# Side-chain mutations in a helical minibinder against a DUF4440 domain-containing protein

The surface addressed here poses a mixed chemical problem: greasy and aromatic patches lie among acids and arginines, so a binder must bury nonpolar surface without stranding charge. The target was a DUF4440 domain-containing protein and the binder a 92-residue helical minibinder. All structures were modelled, and each effect on binding was a computational verdict, drawn from how a structure prediction model scored the interface, not a measurement. Whether any of these designs really binds is unknown.

Target sequence: MSQESPLFRKASAEVIDFHRFFEAWYDAATADDTDFSRCERAFGQAFHMIPPTGRIFGRAETIELIRANRASFHGDFTIEISDIRVSFETEDVIVLAYVEAQSRAGTYSRRQASALFTASSSAPNGVEWQHLHETWLQMPETRQVPKNQK

Starting binder sequence: MDIEELIDEVDFSSEELEALIRQAYEELDRAVEEYKDSENGEKVRILKEAVLMQAAEYGPDPDNVEELSERELKNLARFAYQIVREIKKLPA

A model of the two together, with the target as the first chain:
């Protein structure tokens, strides 16, 4: 397996680019200039995702959940992707592992993702997401003054 | 004025924001039941899930809003009531 394969380059670009789309779509300042059709083209027909809560969402559910989150943050949602590496690769399929760090309204978290991609000439980076599974590396951490002391 | 607009203009206490969020959760539960047999039933269920997923990103228990910061409470309350309003536009 090679981290320099064409499939690896496409899937790595897609991981980065999709999370840049997330940041832009969720932010009230940039959502109006963000093309949502990219989200609809990114996922294969059999796509499922499992967030760290353990629920399972299909393609249509995932697209609608992302659509509903349009402009829900006001400059306080960021994502950093790191540690992209190949877990498994054939000529047609690649599984990437990566770390996703999020800051949401001052709450920090990190998750380990495992994502399966297949080649698709109609998809934004030439690959479709076919499965995504996430688990907490660092559960959401909020720090606040006890409410009765305000 | 809609509740989500008031959240930015009125200086709600954390306790008041928590109450608004719990009220929105109750409205979402009622909406899922009200719409379950309509053509929009699945959409309403997914919209409720969107609120629960945002809550889960602030902490491991979406029902335990007492541990959220004031900023997190405002964001969650605003989003929850935006979703409630979107549901009310859908035919039952």

On the target, L65, F57 and F73 supplied nonpolar surface, E61 and D76 negative charge, and R55, R104 and R111 positive charge. The starting binder met them mainly with helices 3 and 4. Its R45 paired with target E61, E49 with target R55, E57 with target R104 and R111, and R71 with target D76. Its I46, M53 and F79 covered nonpolar ground. Each variant below was compared with the baseline, the best design so far, and replaced it only if computed binding went up.

## E49Y and L52W

This variant carried two helix 3 mutations, E49Y and L52W, and computed binding went down sharply. E49 had formed a salt bridge with target R55 and packed on target F57. Y49 packed on target R55, F57 and L65 but could not restore the charge pair, a likely part of the cost. W52 gained packing on target T53, where L52 had made no steady contact. The two effects could not be separated.

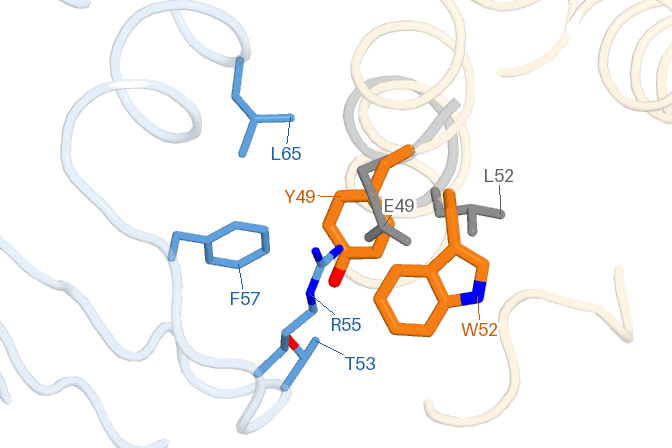
E49Y and L52W, with the old side chains in gray, the new ones in orange and target residues T53, R55, F57 and L65 in blue. Here and below, any dashes link polar atoms that lie close in one sampled model; the discussion ignores those that don't recur across predictions.

## R71K

With the helix 4 mutation R71K, computed binding was essentially unchanged, and the baseline stayed. Both R71 and K71 formed a salt bridge with target D76 and packed on target D76 and A105. Lysine keeps arginine's positive charge, which probably explains the tolerance.

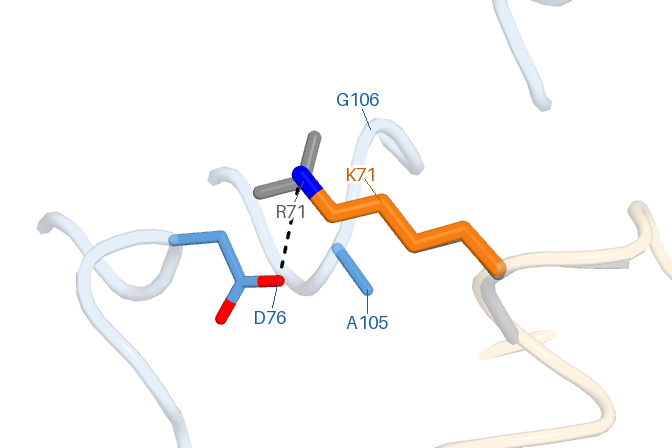
R71K beside target residues D76, A105 and G106.

## Y58F and L68I

Y58F in helix 3 was combined with L68I in the loop before helix 4, and computed binding fell by a wide margin. F58 kept the packing of Y58 on target R104 and A105 and added target F73. L68 had no steady target contact, and I68 only grazed target R143 and V145. These contacts did not explain the drop, and the pair left open which mutation was responsible.

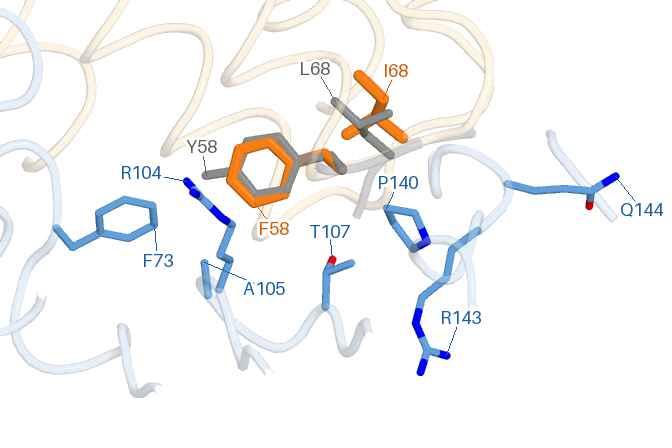
Y58F and L68I, with target residues including F73, R104, A105, T107 and R143.

## E57F

The helix 3 mutation E57F sent computed binding down heavily. E57 had formed salt bridges with target R104 and R111 and packed on R104. F57 made only slight contact with target R111 and W136. The probable reason is that a negative charge between two arginines was lost and almost nothing took its place.

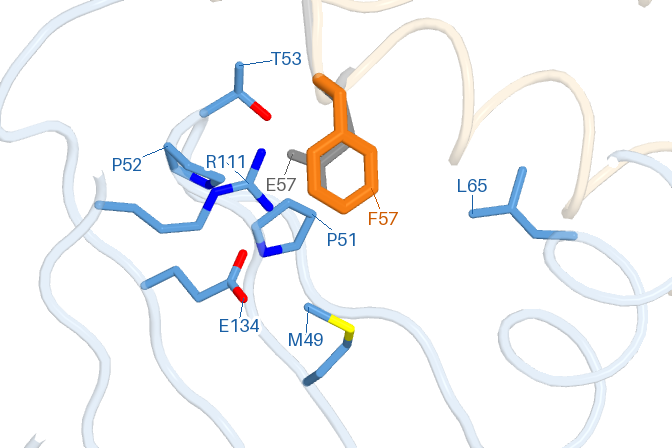
E57F, with the old binder laid onto the new pose and target residues including P51, T53, L65 and R111.

## R45Q

For R45Q, also in helix 3, computed binding went down, though less severely than in the E57F variant. R45 had formed a salt bridge with target E61, whereas the neutral Q45 had no steady target contact. Loss of that charge pair is the simplest inference. Small contact changes elsewhere, including new packing of binder Y58 on target T107, did not make up for it.

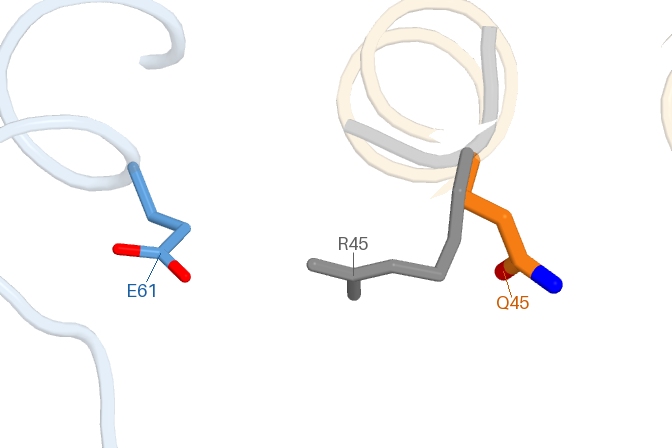
R45Q beside target residue E61.

## E18S

E18S, in helix 2, left computed binding about level. Neither E18 nor S18 had a steady contact with the target, so little effect would be expected from this position. The baseline was retained.

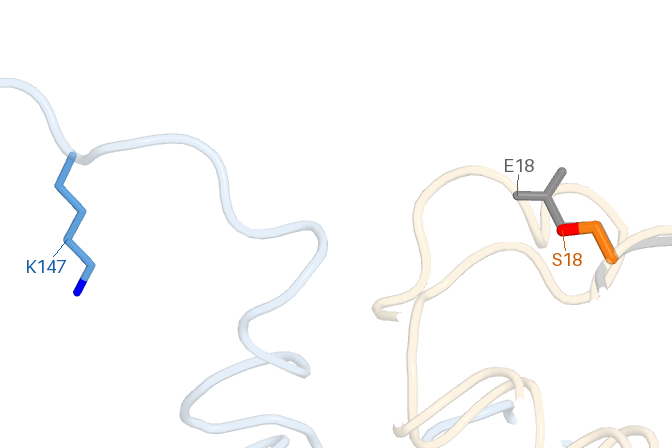
E18S, with target residue K147 drawn.

## E72D and N75Q

Two helix 4 mutations, E72D and N75Q, were made together, and computed binding dropped steeply. E72 had hydrogen-bonded to target T107 and packed on target T142; the shorter D72 hydrogen-bonded to both. N75 had hydrogen-bonded to target D76, while Q75 bonded to the backbone of target S72 and packed on target F73. With so many contacts replaced, not simply lost, the size of the drop remained unexplained, and neither mutation could be singled out.

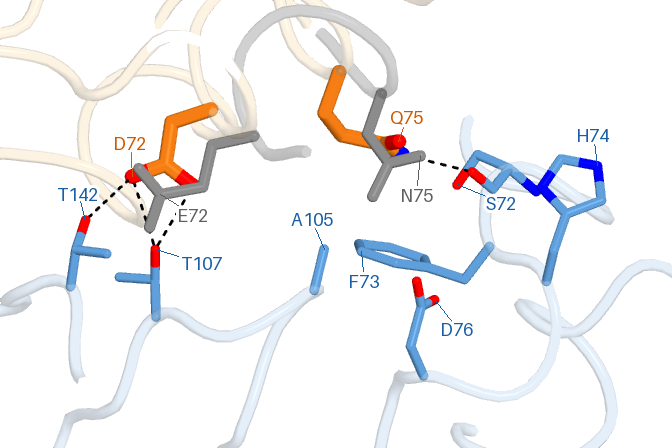
E72D and N75Q among target residues including S72, F73, D76, T107 and T142.

## E18Q and Y58F

This variant joined E18Q in helix 2 to Y58F in helix 3, and computed binding went up, making it the new baseline. Residue 18 still had no steady target contact. F58 kept the packing of Y58 on target R104 and A105 and added target T107. Y58 had made no recorded hydrogen bond to the target, so losing its hydroxyl probably cost little. Binder N75 also shifted, from target D76 to the backbone of target S72 and the ring of target F73.

Y58F had appeared earlier beside L68I in a much weaker variant. That contrast casts suspicion on L68I, but does not prove its role, because E18Q was present only here.

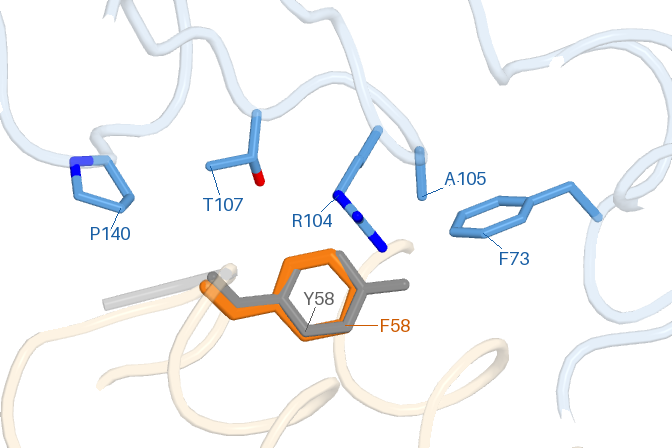
Y58F beside target residues F73, R104, A105, T107 and P140.

## E42K and R71W

Against the new baseline, E42K in helix 3 and R71W in helix 4 were introduced together, and computed binding went down drastically. E42 had sat close to target E61, an unfavorable like-charge arrangement, yet K42 scarcely touched that acid, and binder R45 lost its salt bridge with it. W71 packed on target D76 but gave up the salt bridge that R71 had made there. Lost charge pairing may account for the fall, though the share of each mutation is unknown.

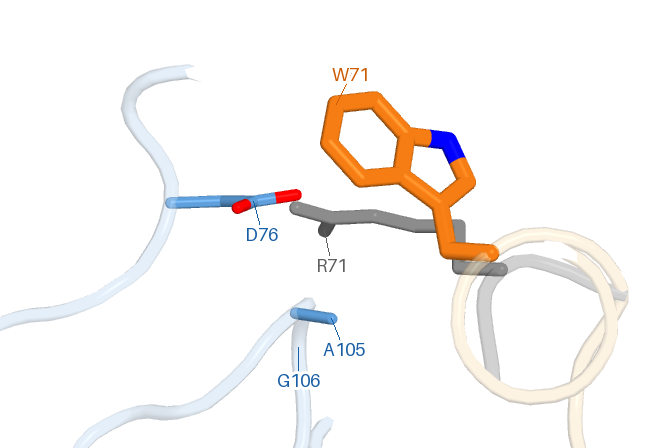
R71W beside target residues D76, A105 and G106.

## A56E

A56E, in helix 3, raised computed binding, and this variant became the baseline. A56 had made only slight contact with target T53 and P140, while E56 packed on T53. The longer side chain probably offered more surface to the threonine. No salt bridge was seen, so the gain could not be credited to charge pairing.

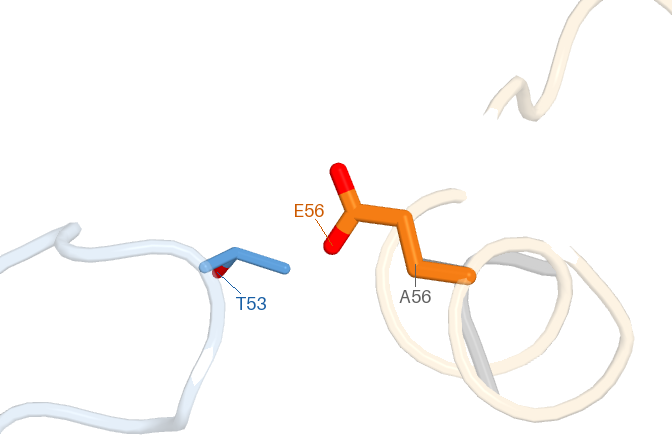
A56E beside target residue T53.

## Q54W

Q54W, another helix 3 mutation, caused a large decrease in computed binding. Q54 had hydrogen-bonded to target R104 and packed on target F73. W54 packed on target N69, S72 and F73 but lost the bond to R104. Binder E49 also lost its packing on target F57, and binder N75 its contacts with target S72 and F73. The bulky indole probably fitted poorly among these neighbors.

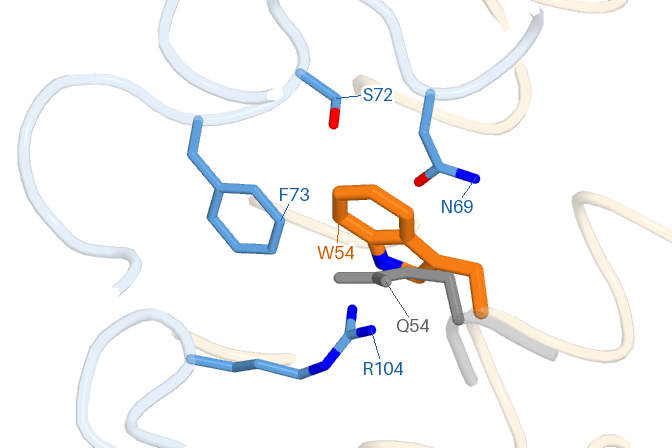
Q54W beside target residues N69, S72, F73 and R104.

## D8Q

In helix 1, D8Q produced no real change in computed binding. D8 had no steady target contact, and Q8 merely brushed target H74. Binder Q82 gained a hydrogen bond to the backbone of target R70, without a visible benefit. The baseline carried on as it was.

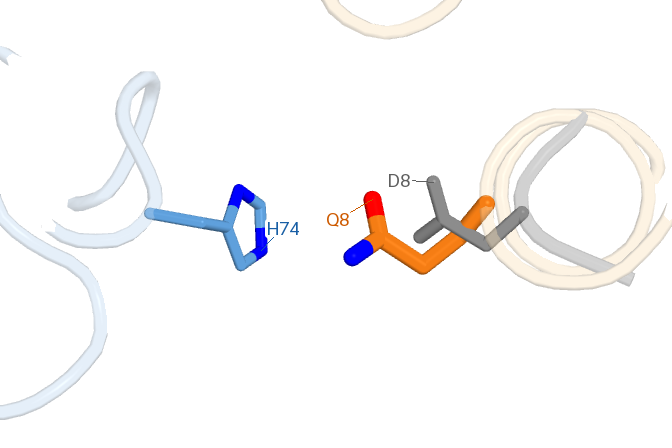
D8Q beside target residue H74.

## D8Q and R71K

When D8Q was paired with R71K, computed binding again held roughly steady. Q8 still only brushed target H74. This time K71 lost the salt bridge that R71 had made with target D76 and kept just a light touch on target A105. The model therefore seemed to tolerate a weakened contact here, at least while residue 71 stayed positively charged.

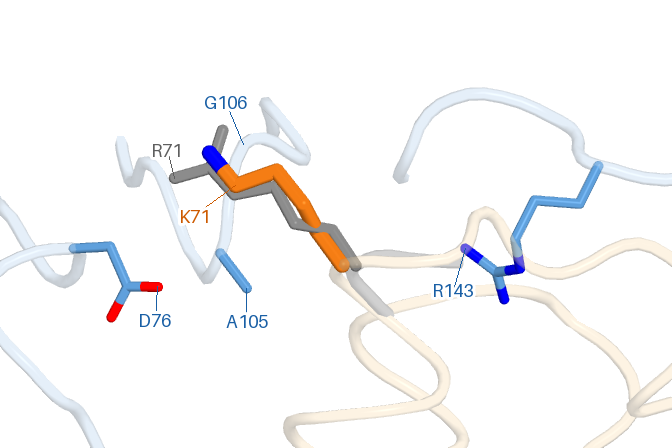
R71K beside target residues D76, A105, G106 and R143.

## L52I and M53L

L52I and M53L, adjacent mutations in helix 3, together left computed binding nearly where it was. I52 made slight contact with target R55, where L52 had no steady contact. M53 had packed on target P51, F57 and L65; L53 kept F57 and L65 and exchanged P51 for R55. One nonpolar side chain replaced another at both positions, which probably explains the small effect.

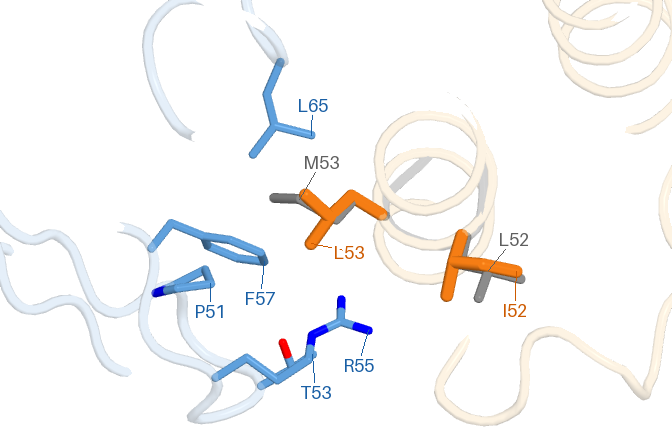
L52I and M53L beside target residues P51, T53, R55, F57 and L65.

## E42R

The helix 3 mutation E42R made no clear difference to computed binding. It replaced the like-charge approach of E42 to target E61 with a salt bridge, but binder R45 lost its own salt bridge with the same acid. One pairing probably stood in for the other, leaving little net gain.

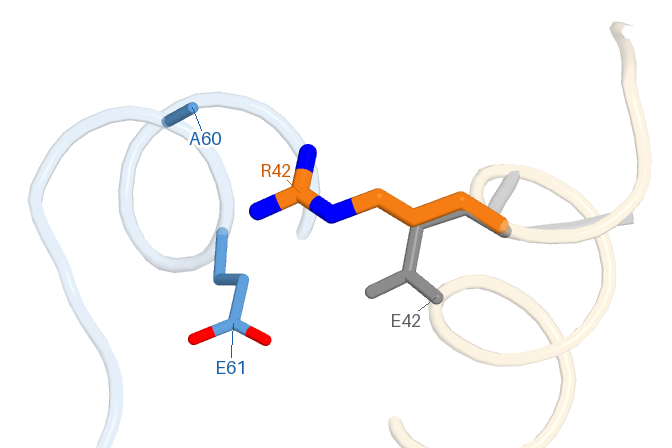
E42R beside target residues A60 and E61.

## E57Y

With E57Y in helix 3, computed binding stayed about the same. E57 had formed salt bridges with target R104 and R111. Y57 gave these up but packed on target R104, T107, S109, W136 and P140, and hydrogen-bonded to target S109 and the backbone of target T107. These new contacts probably offset the lost charge pairs, as the sparse contacts of F57 had not. Binder E49 and M53 each lost one packing contact, with target F57 and P51 respectively.

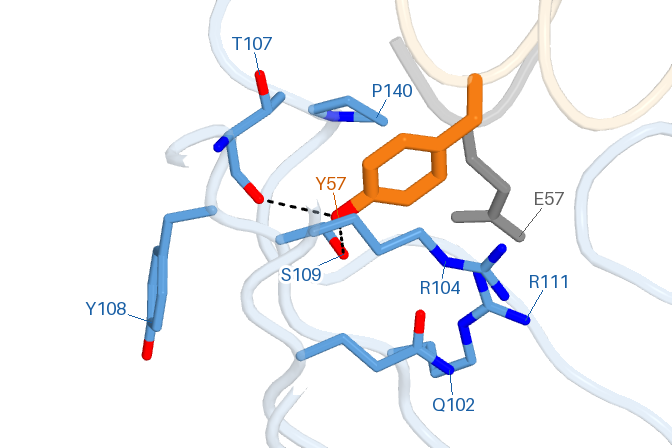
E57Y among target residues including R104, T107, S109, R111 and P140.

## The best design

The strongest computed binding belonged to the variant carrying E18Q, Y58F and A56E, which ranked above the starting design and had a confidently predicted interface.

Final binder sequence: MDIEELIDEVDFSSEELQALIRQAYEELDRAVEEYKDSENGEKVRILKEAVLMQAEEFGPDPDNVEELSERELKNLARFAYQIVREIKKLPA

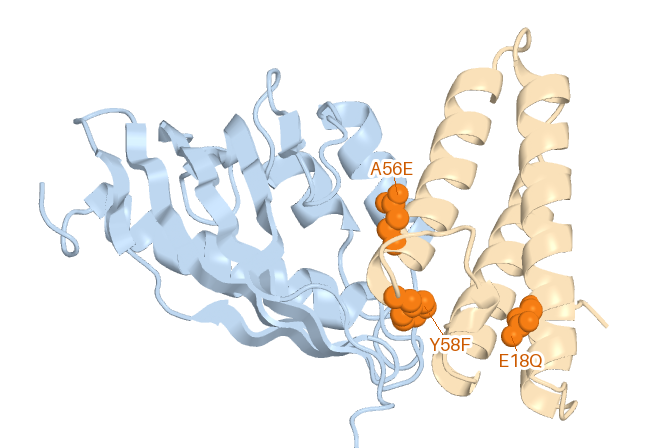
The whole final complex, with the target in pale blue, the binder in pale orange and the side chains that differ from the start as orange spheres.

## What this target wants from a binder

The predictions favored a helix 3 that alternates charge with nonpolar surface. Position 45 wanted a positive side chain for target E61; an arginine at 42 could apparently take over that pairing. Position 57 suited glutamate, facing target R104 and R111, or tyrosine, which replaced charge with packing and hydrogen bonds. Phenylalanine there did neither.

Position 53 needed a nonpolar side chain over target F57 and L65, and methionine and leucine served about equally. Position 58 accepted phenylalanine against target R104, A105 and T107, although its benefit was seen only alongside E18Q. At position 56, glutamate was favored over alanine, with packing on target T53. Position 54 favored glutamine, which reached target R104, over tryptophan.

In helix 4, position 71 tolerated arginine or lysine near target D76. Tryptophan there, glutamine at 75 and aspartate at 72 all appeared in much weaker variants, but each came with another mutation, so the warning against them is provisional. The same doubt covers tyrosine at 49 and isoleucine at 68. The broad caution is to avoid trading a charged or hydrogen-bonding side chain for a bulky aromatic one unless the newcomer makes enough contacts of its own.